A helical minibinder against a Bacteroidales acyl carrier protein

The starting design is an 85-residue minibinder that lays its second and third helices against the target, an acyl carrier protein from Bacteroidales. All structures and binding effects here are computed rather than measured, and they may be mistaken.

Target sequence: MTREDIIAKVNSLLAEEFEIEESEFAPDANLKDTLQLDSINLVDLIALVQFNYKVTIPVEDLKKIQTFDNLYDYIFEHQAA

Starting binder sequence: SDDKIINQIAEIIGEMIEIVVEAAKDKDESEAEAIDKIKEKLSKIEDLIDQLEDEELKDEFRDLLLEIIPIFLKVAFEIFKEKNQ

Folding the sequences together gives this model.
Amino acid sequence: MTREDIIAKVNSLLAEEFEIEESEFAPDANLKDTLQLDSINLVDLIALVQFNYKVTIPVEDLKKIQTFDNLYDYIFEHQAA
Amino acid sequence: SDDKIINQIAEIIGEMIEIVVEAAKDKDESEAEAIDKIKEKLSKIEDLIDQLEDEELKDEFRDLLLEIIPIFLKVAFEIFKEKNQ
């Protein structure tokens, strides 16, 4: 998938799952603050990425994913496994 | 008491492990269904953490959950990968 396809699909899935408007997903916005991540929502995020892109995010890489751009880049770089 | 709450949290973590084990045996259960059950158990754990009186203990358990969830899910995904082969 192209990076643009990843952005569109991820934002659509996150908006539906977290009941947040896609307009709030600025590329430089903080992921944890925007999604109001807790342990439950973290499960949703990890499962969403695994199920849709076959990418498993380990804990050490998750700590580095702070913005929506970081998430898109991670998926794009790892989807071709 | 906080000790009672901690014991309840430990029991629910055991239930989460059982969910994964039973899903590995159930040919018809999807990965998504097992994940939904895990989320229900996490919701109960978060409710229990919120009931703790010791604020430092609350923060420690919240941090612990955030660190172990990716590890737990990685193991679960590997089990489902093997089930579907």

From the binder's second helix, Lys39 forms salt bridges with target Glu17 and Asp44, Leu42 touches target Val43, and Glu46 hydrogen-bonds to target Ser39. Along the third helix, Leu65, Ile69, Pro70, Leu73 and Phe77 cover a largely nonpolar strip running from target Ser39 to Gln50, while Lys74 rests against target Thr56. Each trial mutates the baseline, meaning the best design so far.

1. Predicted affinity following K39F + L42W + E46R turns out much lower. The variant has no reliable placement, so its contacts cannot be read. Phenylalanine cannot keep the salt bridges of binder Lys39, and tryptophan may crowd target Val43, but either explanation is an inference.

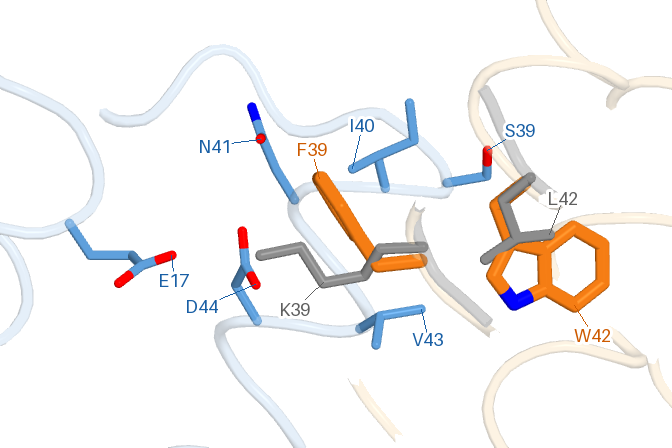
K39F and L42W, laid onto the earlier design's pose near target Glu17, Val43 and Asp44, with old side chains gray, new ones orange and target residues blue. In every panel, a dashed line is a polar contact in that particular model; the text counts only contacts that most of the models share.

2. I35L + K74R + F77L, compared with the baseline, produces looser predicted binding. Again the docking is uncertain. Binder Ile35 only grazes the target and Lys74 meets just Thr56, whereas Phe77 spans target Ile46, Ala47 and Gln50. Losing that broad ring is a plausible cause, though it is not tested alone.

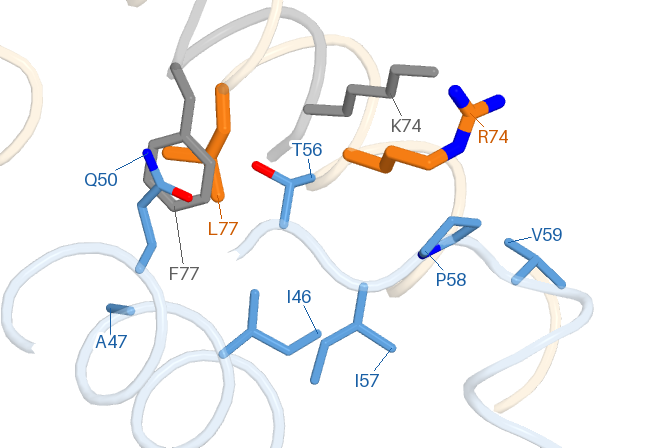
F77L and K74R beside target Ile46, Ala47, Gln50 and Thr56.

3. L42I + L66W + K74N is expected to improve binding. Binder Leu66 hardly reaches the target, but tryptophan spreads over target Lys32, Leu37, Asp38 and Leu42, a shelf of loop and helix that seems to suit a large flat ring. Binder Asn74 adds a hydrogen bond to the backbone of target Ile57, and binder Ile42 shifts from target Val43 to Ser39 and Ile40. Any of these could contribute, and all three enter the baseline.

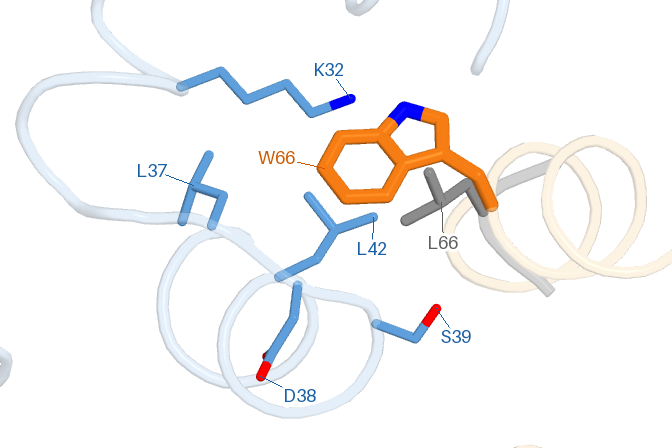
L66W among target Lys32, Leu37, Asp38 and Leu42.

4. Predicted affinity following K39R + L65V is essentially unchanged. The binder's arginine keeps the salt bridge to target Asp44 and adds contact with target Ile40, while its shorter Val65 draws back from target Ser39. Either both mutations are tolerated or their effects cancel. Neither is kept.

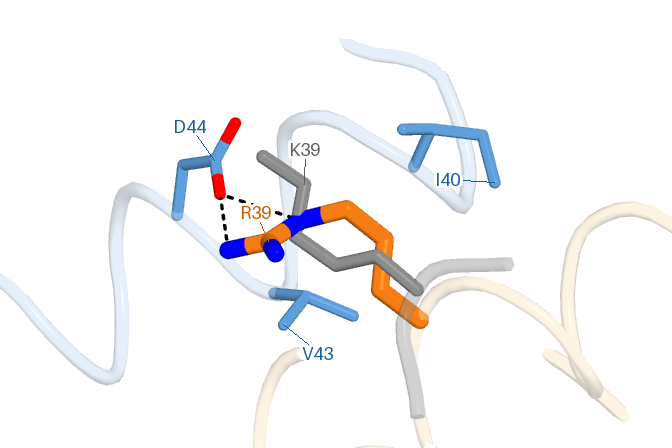
K39R next to target Ile40, Val43 and Asp44.

5. A10G + E46H + L65A gives looser modelled binding than the baseline. Binder His46 keeps a hydrogen bond to target Ser39 and reaches Ile40, but loses the bond that glutamate makes to the serine's backbone. Binder Ala65 scarcely reaches the same serine. Gly10 is away from the interface, though glycine could destabilize the binder's first helix. The three effects cannot be separated.

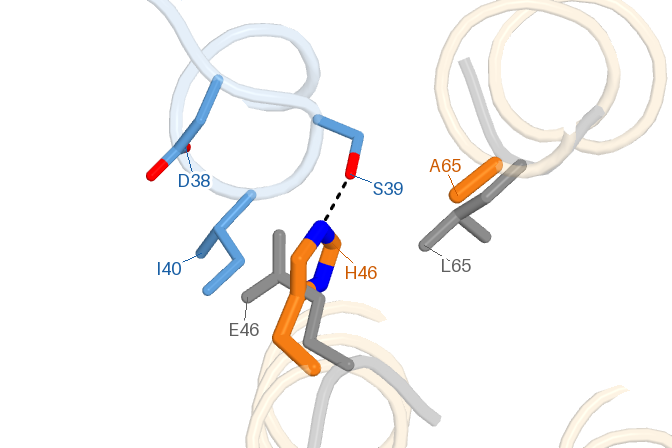
E46H and L65A around target Asp38, Ser39 and Ile40.

6. E46Q + W66E is expected to weaken binding. Binder Gln46 trades the hydrogen bonds to target Ser39 for contact with Ile40. Binder Glu66 gives up the whole shelf that tryptophan covers, and neighboring Leu65 and Ile69 lose contacts too. A carboxylate is probably a poor match for a site made of two leucines and the target's own acidic Asp38.

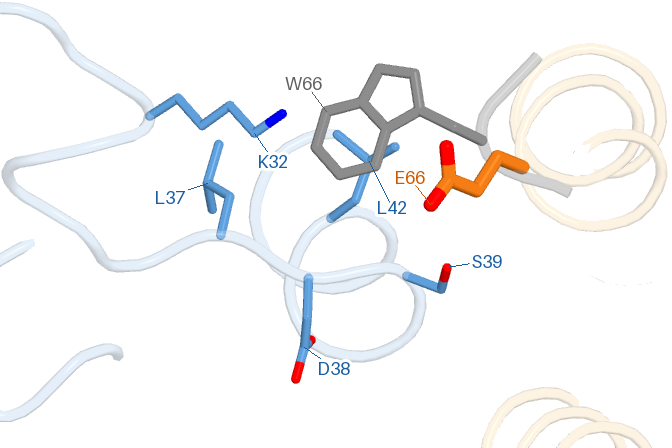
W66E with target Lys32, Leu37, Asp38 and Leu42.

7. Computed affinity following I42Q + L65F + F77L + K81Y falls sharply. No dependable complex emerges. Binder Ile42, against target Ile40, turns polar, and Phe77, which in this baseline also meets target Phe51, loses its ring. Either could be costly, as could extra bulk at binder position 65. Binder Lys81 has no steady contact to lose.

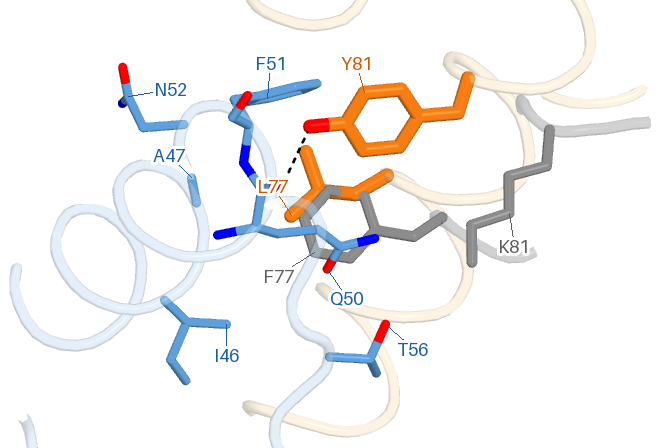
F77L and K81Y near target Ile46, Gln50, Phe51 and Asn52.

8. K39Y + I69L + F77N produces far looser predicted binding than the baseline. The binder's position becomes uncertain, so only the old contacts can guide us. Tyrosine removes the charge paired with target Asp44, and asparagine puts a small polar group over target Ile46 and Ala47. Leucine also reshapes the side chain facing target Ser39 and Leu42.

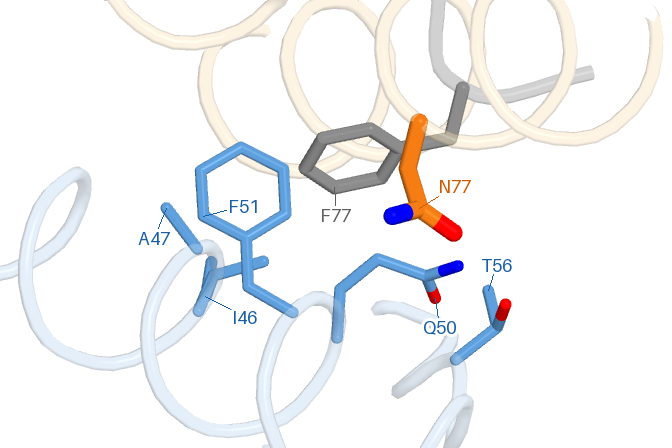
F77N, laid onto the earlier design's pose, with target Ile46, Ala47, Gln50 and Phe51.

9. E46K + F77V + K81H is expected to weaken binding greatly. The model finds no convincing arrangement. Lysine cannot accept hydrogen bonds from target Ser39 as binder Glu46 can, and valine is probably too short to span target Ile46 to Phe51. Replacing binder Phe77 again accompanies a loss, though always alongside other mutations.

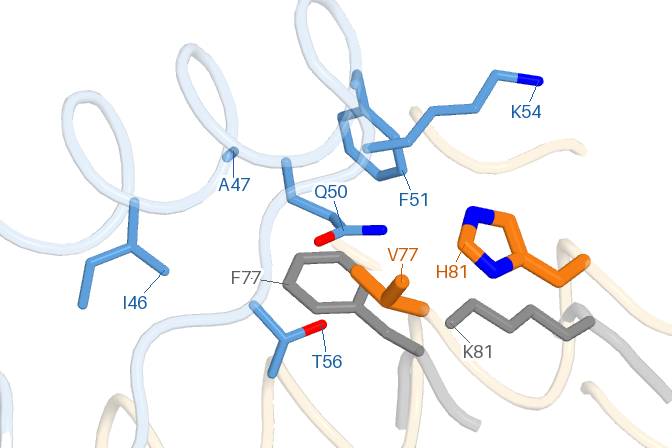
F77V and K81H near target Ile46, Gln50, Phe51 and Lys54.

10. Predicted affinity following I35W + L65N is much lower. Without a trustworthy placement the cause stays open. Binder Ile35 only skims target Val43 and Phe51, but that need not mean there is room for tryptophan. Asparagine, which favors helices less than leucine does, also replaces the binder's nonpolar contact with target Ser39.

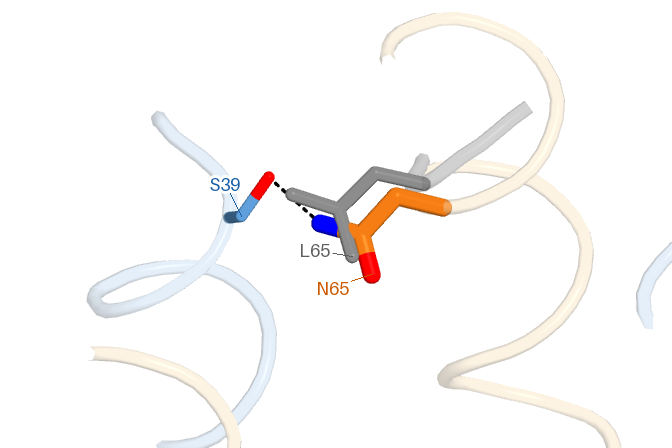
L65N beside target Ser39.

11. I42N + P70E + I71L + K81I yields far looser modelled binding than the baseline. This variant also lacks a well-defined docking. Binder Pro70 nestles among target Ile46, Val59 and Leu62, where a glutamate would likely pay heavily for burying its charge. Asparagine also removes the binder's hydrophobic partner for target Ile40. Binder positions 71 and 81 have little contact at stake.

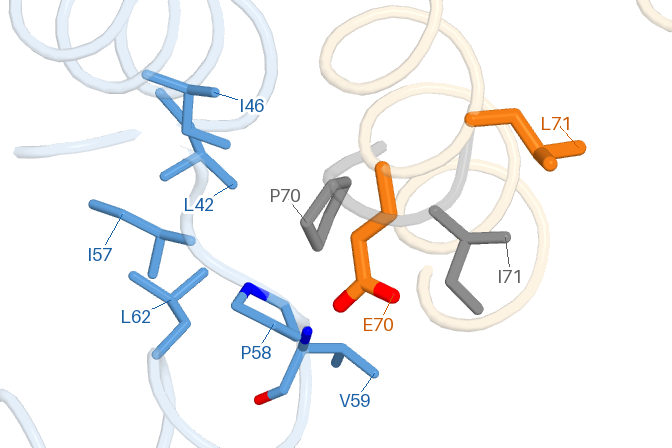
P70E and I71L, laid onto the earlier design's pose, near target Ile46, Val59 and Leu62.

12. I35V + I69V is expected to improve binding greatly. Each mutation removes just one carbon. Binder Val69 keeps target Ser39 and Leu42 and adds Val43, while Val35 remains only lightly engaged. The backbone of binder Trp66 gains a hydrogen bond to target Ser39, as binder Glu46 loses its bonding there. Smaller side chains may let the helices seat more closely, although the contacts only partly explain so large a gain. Both valines join the baseline.

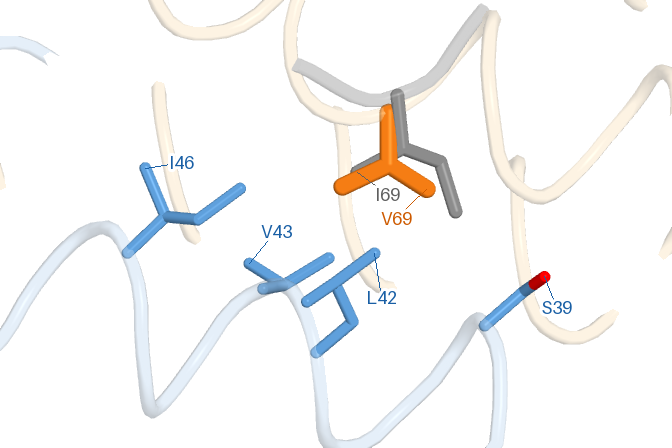
I69V against target Ser39, Leu42, Val43 and Ile46.

13. Computed affinity following A32I + E46I + R62E comes out lower. Binder Ile32 gains contact with target Phe51, and binder Ile46 still touches target Ile40 while removing a negative charge close to target Asp38. Both look helpful, so the contacts do not explain the loss. Reversing the charge at binder position 62 may be unwelcome near this acidic part of the target.

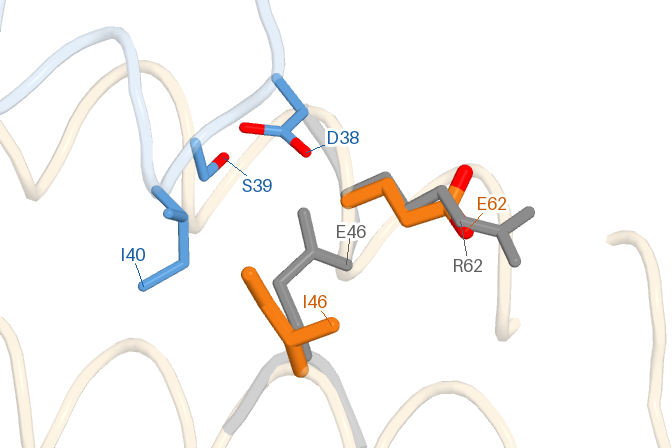
E46I and R62E near target Asp38, Ser39 and Ile40.

14. I6V + Q8K + D36A + W66I produces much looser predicted binding than the baseline. Only the last mutation lies at the interface. Binder Ile66 touches target Ser39 but loses Lys32, Leu37, Asp38 and Leu42, along with the backbone hydrogen bond. Hydrophobicity alone seems insufficient without the reach of tryptophan, though the other mutations could affect the binder's fold.

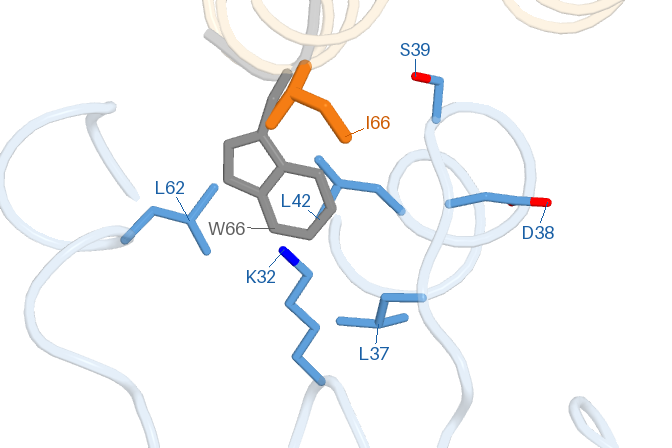
W66I with target Lys32, Leu37, Asp38, Ser39 and Leu42.

15. E31K + E46H + D50E + E67D is expected to improve binding. Binder Lys31 adds a hydrogen bond to target Gln50 and stays against Phe51. Binder His46 keeps contact with target Ile40 and removes the like charge near Asp38. Histidine is also part of the loss in trial 5, but there it has different companions and replaces a glutamate still bonded to target Ser39. Binder Asp67 keeps target Val59 without a salt bridge to Lys63, and binder Glu50 makes no steady contact. All four are carried forward, with the credit unassigned.

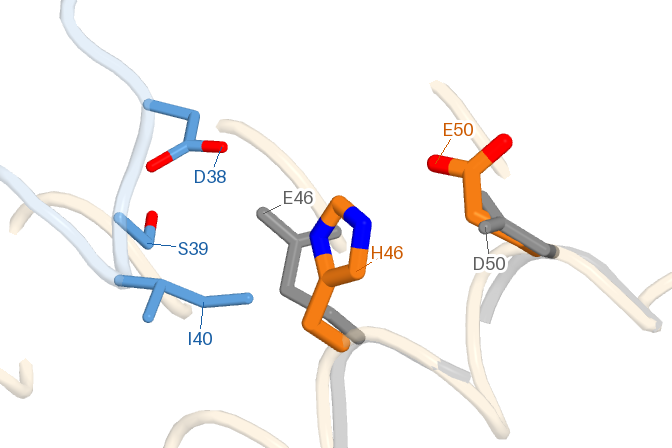
E46H and D50E near target Asp38, Ser39 and Ile40.

16. Predicted affinity following H46R + W66I + P70V + E78K drops steeply. Binder Arg46 gains a salt bridge to target Asp38, but Ile66 again abandons most of the shelf. Binder Val70 meets target Pro58 and Val59 while losing Ile46 and Leu62, and binder Lys78 has no steady contact. The new ion pair apparently cannot make up for the lost packing.

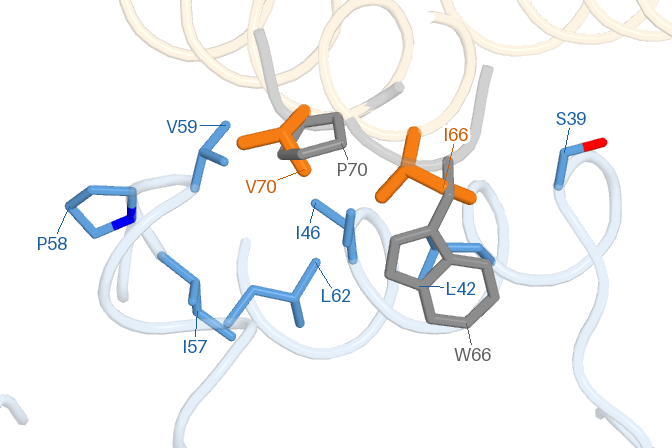
W66I and P70V near target Ser39, Leu42, Ile46, Val59 and Leu62.

17. K31Y + A32F + K39W + V69S gives far looser modelled binding than the baseline. Binder Trp39 still covers target Ile40 and Val43 but cannot pair with Asp44. Binder Ser69 loses target Leu42 and only brushes Ser39 and Val43, suggesting that this position can become too small or polar. Binder Tyr31 keeps the bond to target Gln50, while Phe32 takes over contact with target Phe51.

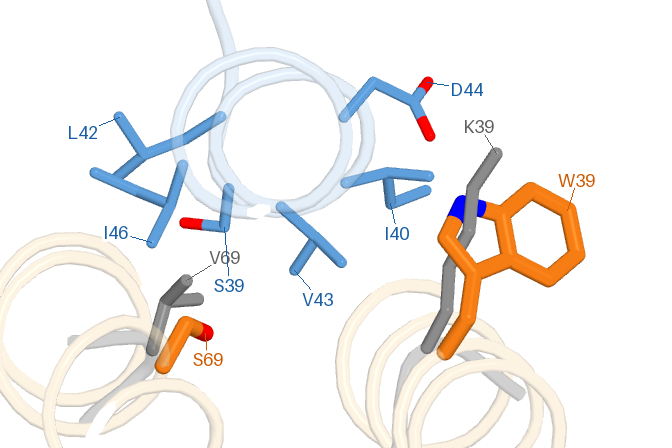
K39W and V69S with target Ser39, Ile40, Leu42, Val43 and Asp44.

18. K39F + L65M + P70A is expected to weaken binding greatly. No reliable complex is modelled. An aromatic again displaces the binder's partner for target Asp44, and alanine probably fills less of the hollow between target Ile46, Val59 and Leu62. The effect of methionine beside target Ser39 cannot be isolated.

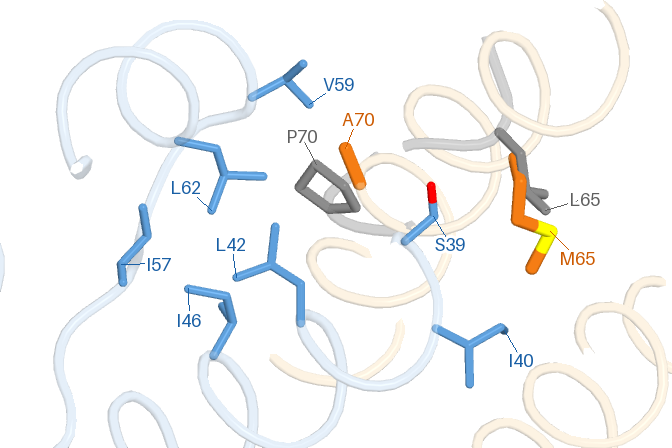
P70A and L65M near target Ser39, Ile46, Val59 and Leu62.

The best design overall is the baseline from trial 15, carrying E31K + I35V + L42I + E46H + D50E + L66W + E67D + I69V + K74N. It is predicted to bind far better than the start, and its interface is modelled with confidence.

Final binder sequence: SDDKIINQIAEIIGEMIEIVVEAAKDKDESKAEAVDKIKEKISKIHDLIEQLEDEELKDEFRDLLWDIVPIFLNVAFEIFKEKNQ

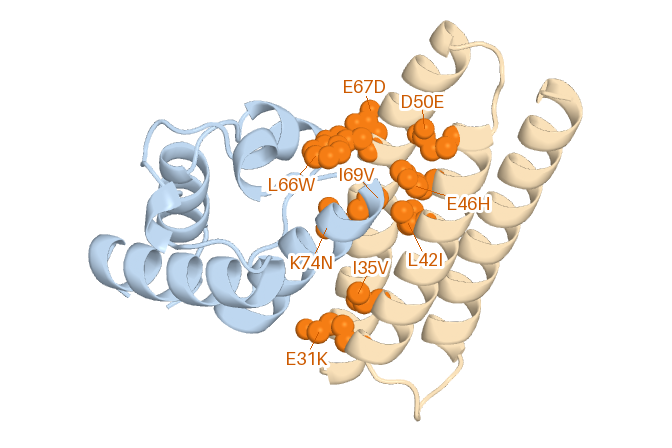
The whole final complex, with the target pale blue, the binder pale orange and side chains that differ from the start as orange spheres.

For this target, the predictions favor a closely fitted hydrophobic face with an aromatic at each end. Binder Trp66 covers the shelf from target Lys32 to Leu42, and binder Phe77 lies over target Ile46 and Gln50. Between them, binder Val69, Pro70 and Leu73 fit against target Leu42, Val43, Ile46, Val59 and Leu62. Valine at binder positions 35 and 69 is favored over isoleucine, at least as a pair, and binder Ile42 and Leu65 supply nonpolar cover around target Ser39.

Around that face, the favored polar groups are lysine or arginine at binder position 39 for target Asp44, Lys31 for target Gln50, and Asn74 for the backbone of target Ile57. Histidine at binder position 46 avoids an acid beside target Asp38, though its benefit may depend on context. The predictions argue against aromatics at binder position 39, smaller residues at 66 or 77, replacing Pro70, and polar side chains at 42 or 69. Since every trial combines mutations, these preferences are inferred from patterns rather than established one residue at a time.